# Nanobody substitutions against a Halobacteriales Rieske protein

A loop phenylalanine, with prolines and a methionine nearby, marks the site that a nanobody faces on its target, a Rieske (2Fe-2S) protein from Halobacteriales. All structures here are computed, so every effect on binding is a prediction rather than a measurement.

Target sequence: MRRRDYAKALATVDGLTAVASLAAPLAGLQRVFEREYTGPVFGDGVPLVDAEGERIREDRLKNGEQITVFPELRPGIERAPTLLVRFPESDYGGDTEMAFTAGGYAAYSKICTHAGCMVANRKGDTWECPCHYGKFDPKSGASVVGGPAPRSLPQLPITVSSDGYLVATGDFEAPVGAGGG

Starting nanobody: EVQLVESGGGVVQPGRSLRLSCAASGFFISLSIMHWVRQAPGKGLEWIGNIDFLGNTDYNPSLKSLVTISRDDSTNTLYLQMNSLRAEDTAIYYCARESPNDFGYDPLERLDSWGKGTLVTVSS

Predicted starting complex, target first:
């Protein structure tokens, strides 16, 4: 296929559902890449941000509090939602990787390992997925304490940057979501 | 500042359809769980449904066949499509953001930011 024929094929493929400009095919392609992104969710030095796009200062949460956070670099990808919680360091049990925590903060994927629902409920200090009632203990590595989930929510390694914000030091320790385990 | 502004309400005949909009600012709707809630005259709040980060929807079982929630991330706008409207659907309709900090079993307990609402009146 010649370059001219390739350009015509691209234009005709998009002409029924998008504007007939070159910008429309490129915009559609960008959306496909975002939905199909399979690379790392976080990486070393990637800041955690909230739904307002604000980086998380080290004093953001009191003990017992939590917030949903996202990777600043790619906050909108499907594997991004992350539960950030803070407890006294002495509250964490052996299944929590303490090298992945900072100042009582621990971070875990929000995506349930059973069927990929959002872990949206909390009773006391226990998280619960509403779809099939998988239960996880954030003080013990987000390990399964009830229901059908086959494995813990993956933990994210975090630290405090030199300017006082929470950043990842790598990606999640295990595959995010259903399957992988 | 988190703001939610509903629009698209008004007087509509029974049996018709209506689409409500909720314009969000101060946060990314794509990074939030968003809800629709209504309040009929003299009644309590009634949860309609939500849409999560992945676009999955969940609905009040009594309304599931009549409503559809969607969103447009590029315009930061939430939508509620209502079909086959009845007089009992007359209500103020609110959009709301689920709290990023608090979780509960009752959907209404999880909502921390609300719009001012848009009135829908179903009458002939």

Numbering is sequential along each chain, not by an antibody scheme. Initially, the binder's Leu31 (CDR1) and Phe53 (CDR2) both rest against that target phenylalanine, Phe70. Binder Phe28 (CDR1) and Pro100 (CDR3) form backbone hydrogen bonds with target Ala51 and Thr68, respectively.

(1) The first mutant changes phenylalanine 27 to lysine, phenylalanine 103 to leucine and arginine 110 to tyrosine. Phe27 lies against target Glu52, while Phe103 grazes target Gln66 and Arg122, and Arg110 grazes Ala120 and Asn121. Per the model, binding moves sharply downward from the starting design, which remains the incumbent. No reliable pose emerges to show which substitution is responsible.

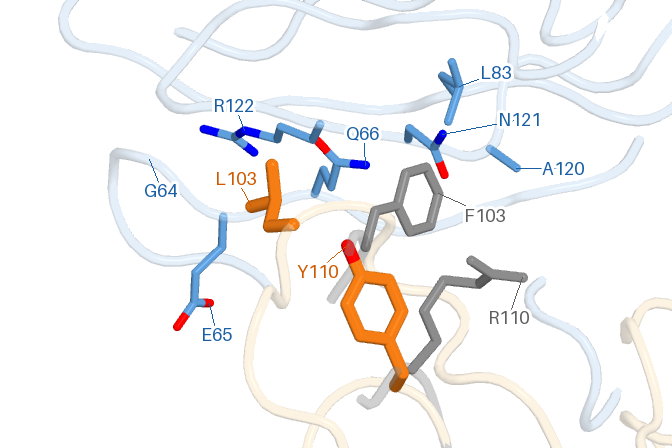
Phenylalanine 103 to leucine and arginine 110 to tyrosine, overlaid on the earlier pose, with old side chains gray, new ones orange and target residues, including Gln66, Asn121 and Arg122, blue. Throughout, dashed lines are the polar contacts of just the one model drawn; some don't hold up in repeat predictions, and the text doesn't count them.

(2) Asparagine 101 to methionine replaces a CDR3 residue that brushes target Gln66 and Ile67. Following the substitution, predicted binding is enhanced, and the mutant becomes the incumbent. Met101 lies along target strand residues Glu65 and Ile67, although binder Tyr105 stops packing against target Glu128. The longer, nonpolar side chain may cover the strand better in this background.

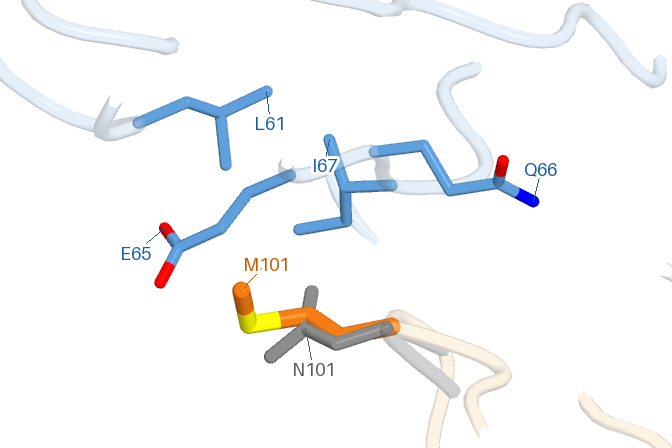
Asparagine 101 to methionine, with target Glu65, Gln66 and Ile67.

(3) This mutant combines leucine 54 to phenylalanine, methionine 101 to asparagine and tyrosine 105 to glycine. On the target, Leu54 contacts Arg35, Glu78 and Met118, Met101 meets Glu65 and Ile67, and Tyr105 meets Lys123. Relative to the incumbent, the set weakens the modelled association and is dropped. The pose shifts: Phe54 adds target Ile111, Asn101 makes only glancing contact and Gly105 has no steady partner. The CDR3 losses may outweigh the added packing.

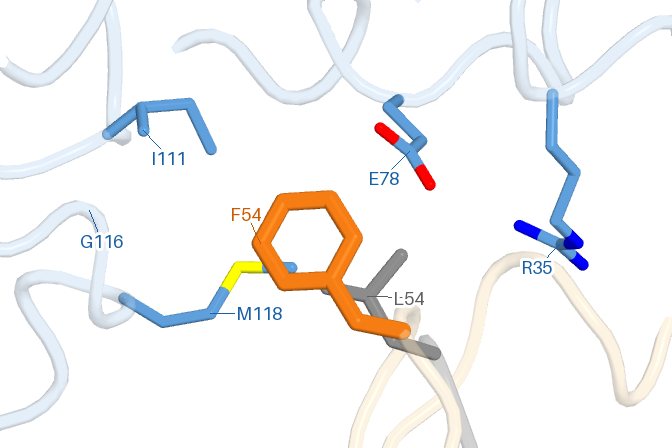
Leucine 54 to phenylalanine, with target Glu78, Ile111 and Met118.

(4) Phenylalanine 53 to tyrosine accompanies phenylalanine 103 to leucine. Phe53 sits among target Thr68, Phe70, Pro81, Lys110 and Met118, with a backbone hydrogen bond to Arg35; Phe103 leans on target Arg122. Computed binding moves upward, and both substitutions are carried forward. Tyr53 keeps most of the packing and hydrogen-bonds to target Lys110, Leu103 has no stable contact, and binder Tyr105 regains target Glu128. A hydroxyl plausibly suits a nonpolar patch edged by lysine, but neither substitution is tested alone.

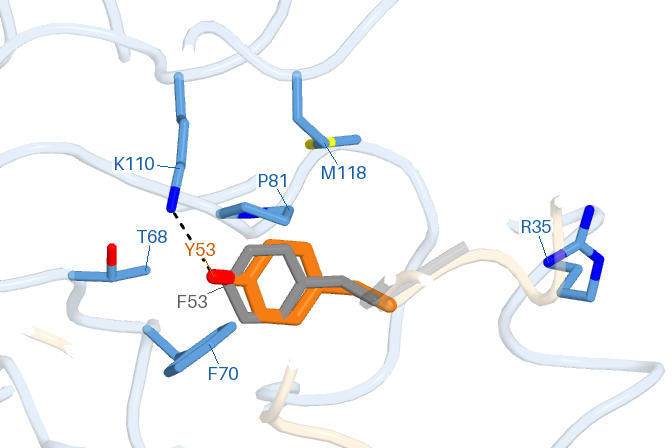
Phenylalanine 53 to tyrosine, with target Phe70, Pro81, Lys110 and Met118.

(5) The substitutions are leucine 31 to isoleucine, proline 100 to glycine and methionine 101 to phenylalanine. Leu31 touches target Ala51, Phe70 and Pro75, Pro100 meets target Ile67 and Thr68, and Met101 meets target Glu65. Following these changes, predicted binding is greatly reduced, and the incumbent stands. The pose is uncertain. Glycine could loosen the backbone pairing, though either other change could also fit poorly.

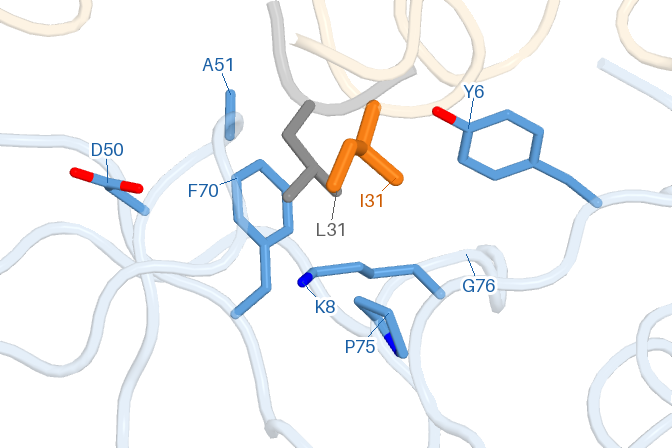
Leucine 31 to isoleucine, with target Ala51, Phe70 and Pro75.

(6) Leucine 31 to tyrosine comes with tyrosine 53 to leucine and aspartate 102 to valine. The first two original residues share target Phe70, and Asp102 skims target Gln66 and Ala120. Relative to the incumbent, the mutant greatly weakens the predicted association and is discarded. It cannot be placed reliably, perhaps because both partners of Phe70 change shape at once.

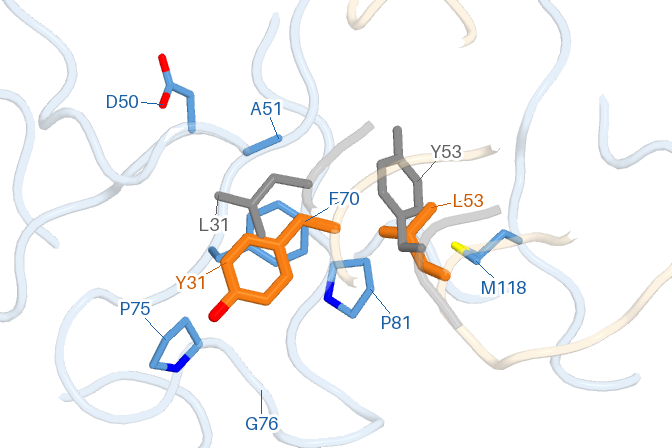
Tyrosine 53 to leucine and leucine 31 to tyrosine, with target Phe70, Pro75 and Pro81.

(7) Phenylalanine 27 to tryptophan enlarges the CDR1 ring lying against target Glu52. Per the model, binding moves steeply downward, so phenylalanine stays. Trp27 touches target Ala51 and Glu52, but binder Phe28 loses its contact with Glu52. The bulkier ring may disturb its neighbour, although this small rearrangement hardly explains so large a drop.

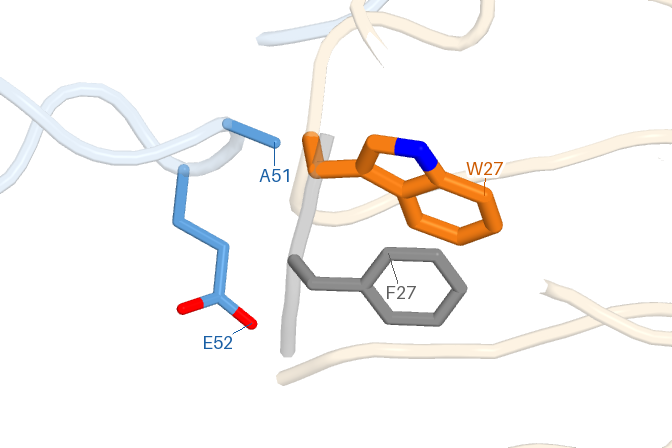
Phenylalanine 27 to tryptophan, with target Ala51 and Glu52.

(8) This mutant pairs phenylalanine 28 to valine with tyrosine 53 to tryptophan. Phe28 meets target Ala51, Glu52 and Gly53, while Tyr53 covers the target's Phe70 patch and bonds to Lys110. Following the pair, expected binding is strongly reduced, and neither is kept. No dependable pose results; valine may cover too little surface, or tryptophan may crowd the patch.

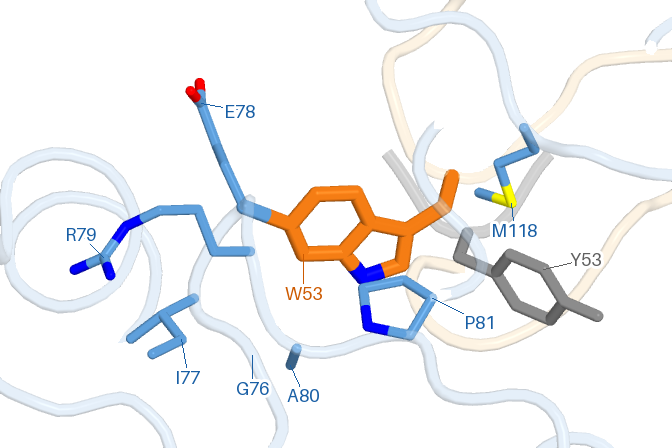
Tyrosine 53 to tryptophan, with target Glu78, Pro81 and Met118.

(9) Leucine 31 to serine alters the side chain that meets target Ala51, Phe70 and Pro75. The substitution greatly weakens the computed association, and the incumbent remains. Binder Ser31 retains the first two contacts and hydrogen-bonds to target Arg31, but no longer reaches Pro75. The polar bond apparently cannot replace leucine's nonpolar bulk.

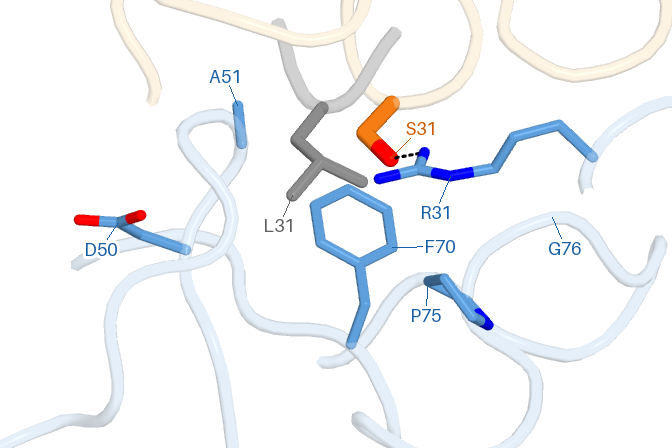
Leucine 31 to serine, with target Arg31, Ala51, Phe70 and Pro75.

(10) Methionine 101 to asparagine reverts a residue that now rests on target Glu65. Modelled binding moves neither clearly up nor down, and methionine is retained. Asn101 only brushes target Gln66 and Ile67. Methionine's earlier advantage seems to depend on context, possibly because it no longer packs against Ile67 in this incumbent.

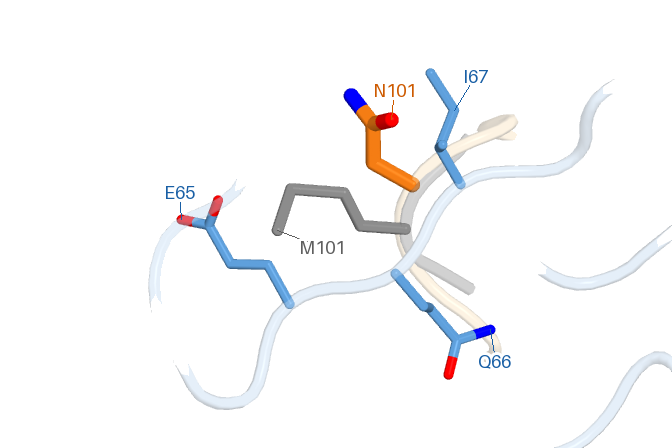
Methionine 101 to asparagine, with target Glu65, Gln66 and Ile67.

(11) Leucine 31 to asparagine joins arginine 97 to lysine and proline 100 to leucine. Leu31 adjoins target Phe70, Arg97 lightly touches target Glu52, and Pro100 pairs with target Thr68. Following the substitutions, predicted binding is greatly reduced, and the mutant is dropped. With no trustworthy pose, lost nonpolar packing and an altered CDR3 backbone are only possible causes.

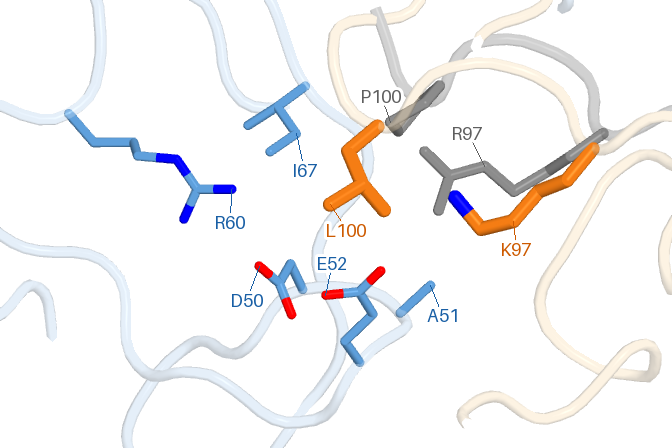
Proline 100 to leucine and arginine 97 to lysine, with target Glu52 and Ile67.

(12) Leucine 31 to lysine introduces a charge where leucine contacts target Ala51, Phe70 and Pro75. Relative to the incumbent, it severely weakens the modelled association, so leucine stays. The mutant finds no convincing pose, consistent with the cost of burying a charge against nonpolar groups.

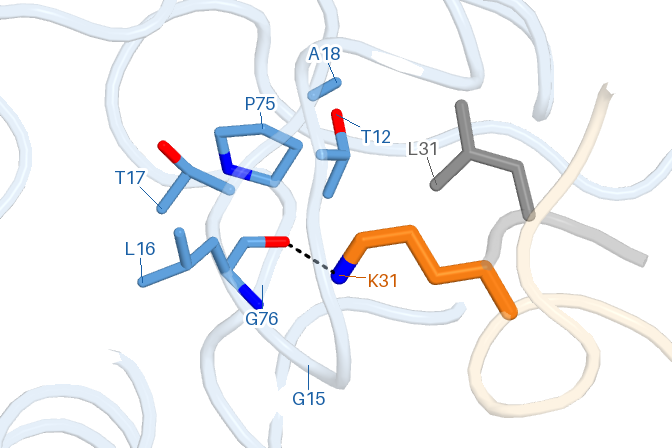
Leucine 31 to lysine, with target Leu16, Pro75 and Gly76.

(13) Serine 32 to proline and arginine 97 to serine replace residues that graze target Ala51 and Glu52, respectively. Per the model, binding moves far downward, leaving the incumbent in place. The pose is unresolved. Proline may distort CDR1, or losing arginine may remove an attraction to the target's glutamate.

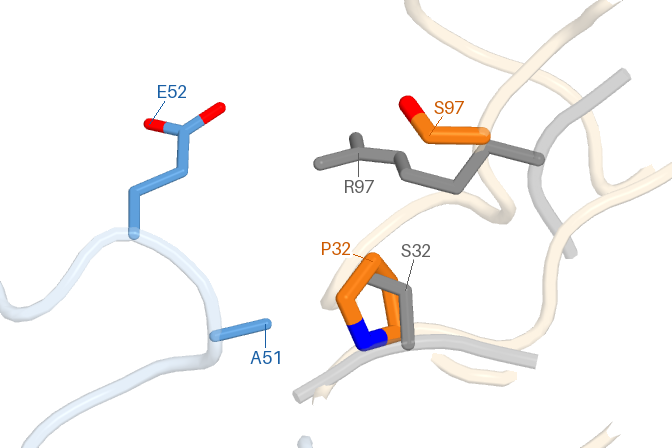
Serine 32 to proline and arginine 97 to serine, with target Ala51 and Glu52.

(14) This mutant carries leucine 54 to methionine, glycine 55 to tyrosine and serine 99 to aspartate. Leu54 contacts target Arg35, Glu78 and Met118; the other two lack steady partners. Following the changes, predicted binding is enhanced, and the mutant becomes the incumbent. Met54 lies on target Ile77 and Glu78, Tyr55 packs against and hydrogen-bonds to the target's helical Arg31, and Asp99 stays unengaged. Binder Leu103 also gains target Leu83, Ala120 and Asn121. The wider CDR2 footprint may help, but individual contributions are not separated.

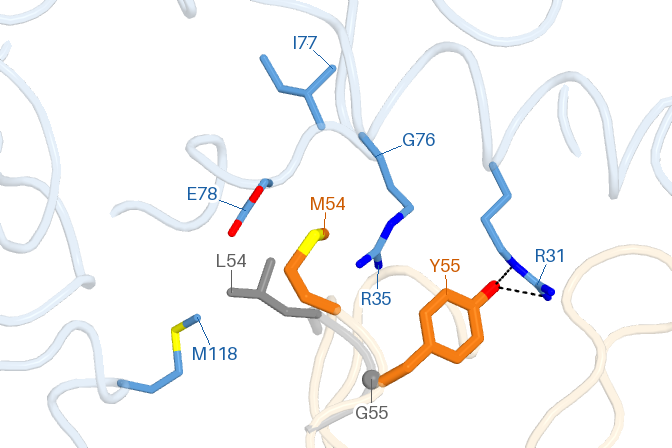
Leucine 54 to methionine and glycine 55 to tyrosine, with target Arg31, Ile77 and Glu78.

(15) Leucine 103 to serine shortens a CDR3 side chain touching target Gln66, Leu83, Ala120, Asn121, Arg122 and Trp127. It does not appreciably alter the predicted association, and leucine is retained. Ser103 merely skims target Asn121 and Arg122, while binder Arg110 gains a hydrogen bond to Asn121. That bond may compensate, or the lost packing may contribute little.

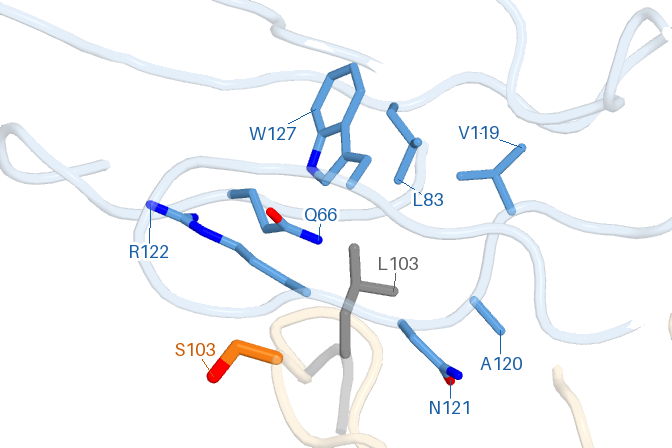
Leucine 103 to serine, with target Leu83, Asn121, Arg122 and Trp127.

(16) Tyrosine 105 to serine removes a CDR3 side chain that contacts target Asn121 and Lys123 and hydrogen-bonds to Glu128. Computed binding stays about level, and the incumbent is kept. Ser105 only grazes target Asn121, suggesting that these polar target residues are about as well served by water.

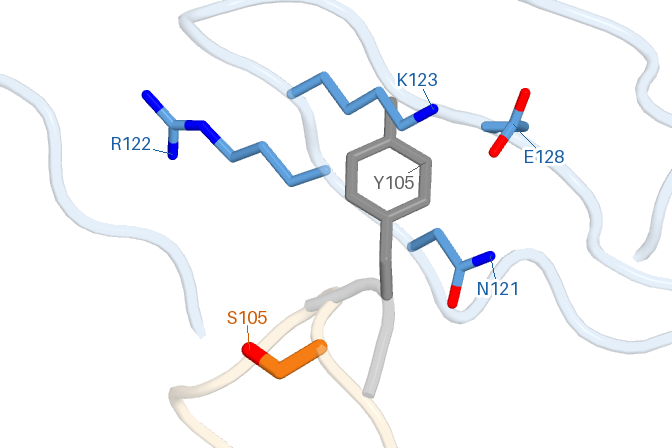
Tyrosine 105 to serine, with target Asn121, Lys123 and Glu128.

The best design is mutant 14, which differs from the start by Tyr53, Met54, Tyr55, Asp99, Met101 and Leu103. Its predicted binding is far better than the starting design's, with moderate confidence in the modelled interface.

Final nanobody: EVQLVESGGGVVQPGRSLRLSCAASGFFISLSIMHWVRQAPGKGLEWIGNIDYMYNTDYNPSLKSLVTISRDDSTNTLYLQMNSLRAEDTAIYYCAREDPMDLGYDPLERLDSWGKGTLVTVSS

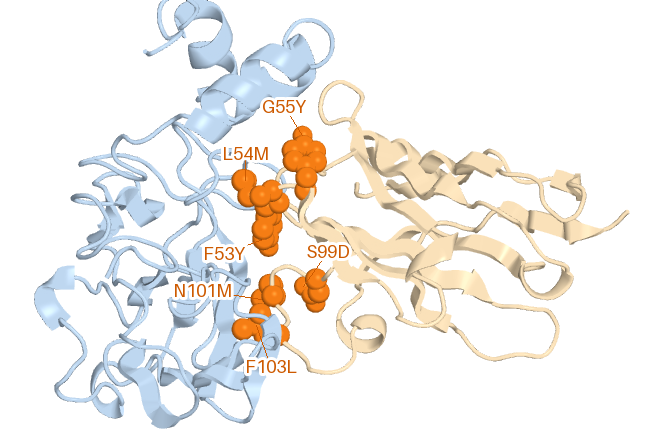
The final complex, with the target pale blue, the binder pale orange and side chains that differ from the start as orange spheres.

The predictions favor a binder that covers the nonpolar surface around target Phe70. The clearest preferences lie in CDR1: leucine over serine or lysine at 31, and phenylalanine over tryptophan at 27. In CDR2, supported only by combined substitutions, they favor Tyr53 bonding to target Lys110, flexible Met54 on target Ile77 and Glu78, and Tyr55 against target Arg31. Binder Phe28 and Pro100 supply backbone hydrogen bonds and Arg97 a salt bridge to target Glu52; all three appear worth preserving, though none is changed alone.

Binder positions 101, 103 and 105 can each accept a small polar residue, although methionine at 101 helps in one background. Extensive contact therefore need not mean importance. The predictions disfavor small polar or charged residues at 31, extra bulk at 27, and combined changes that disturb CDR1.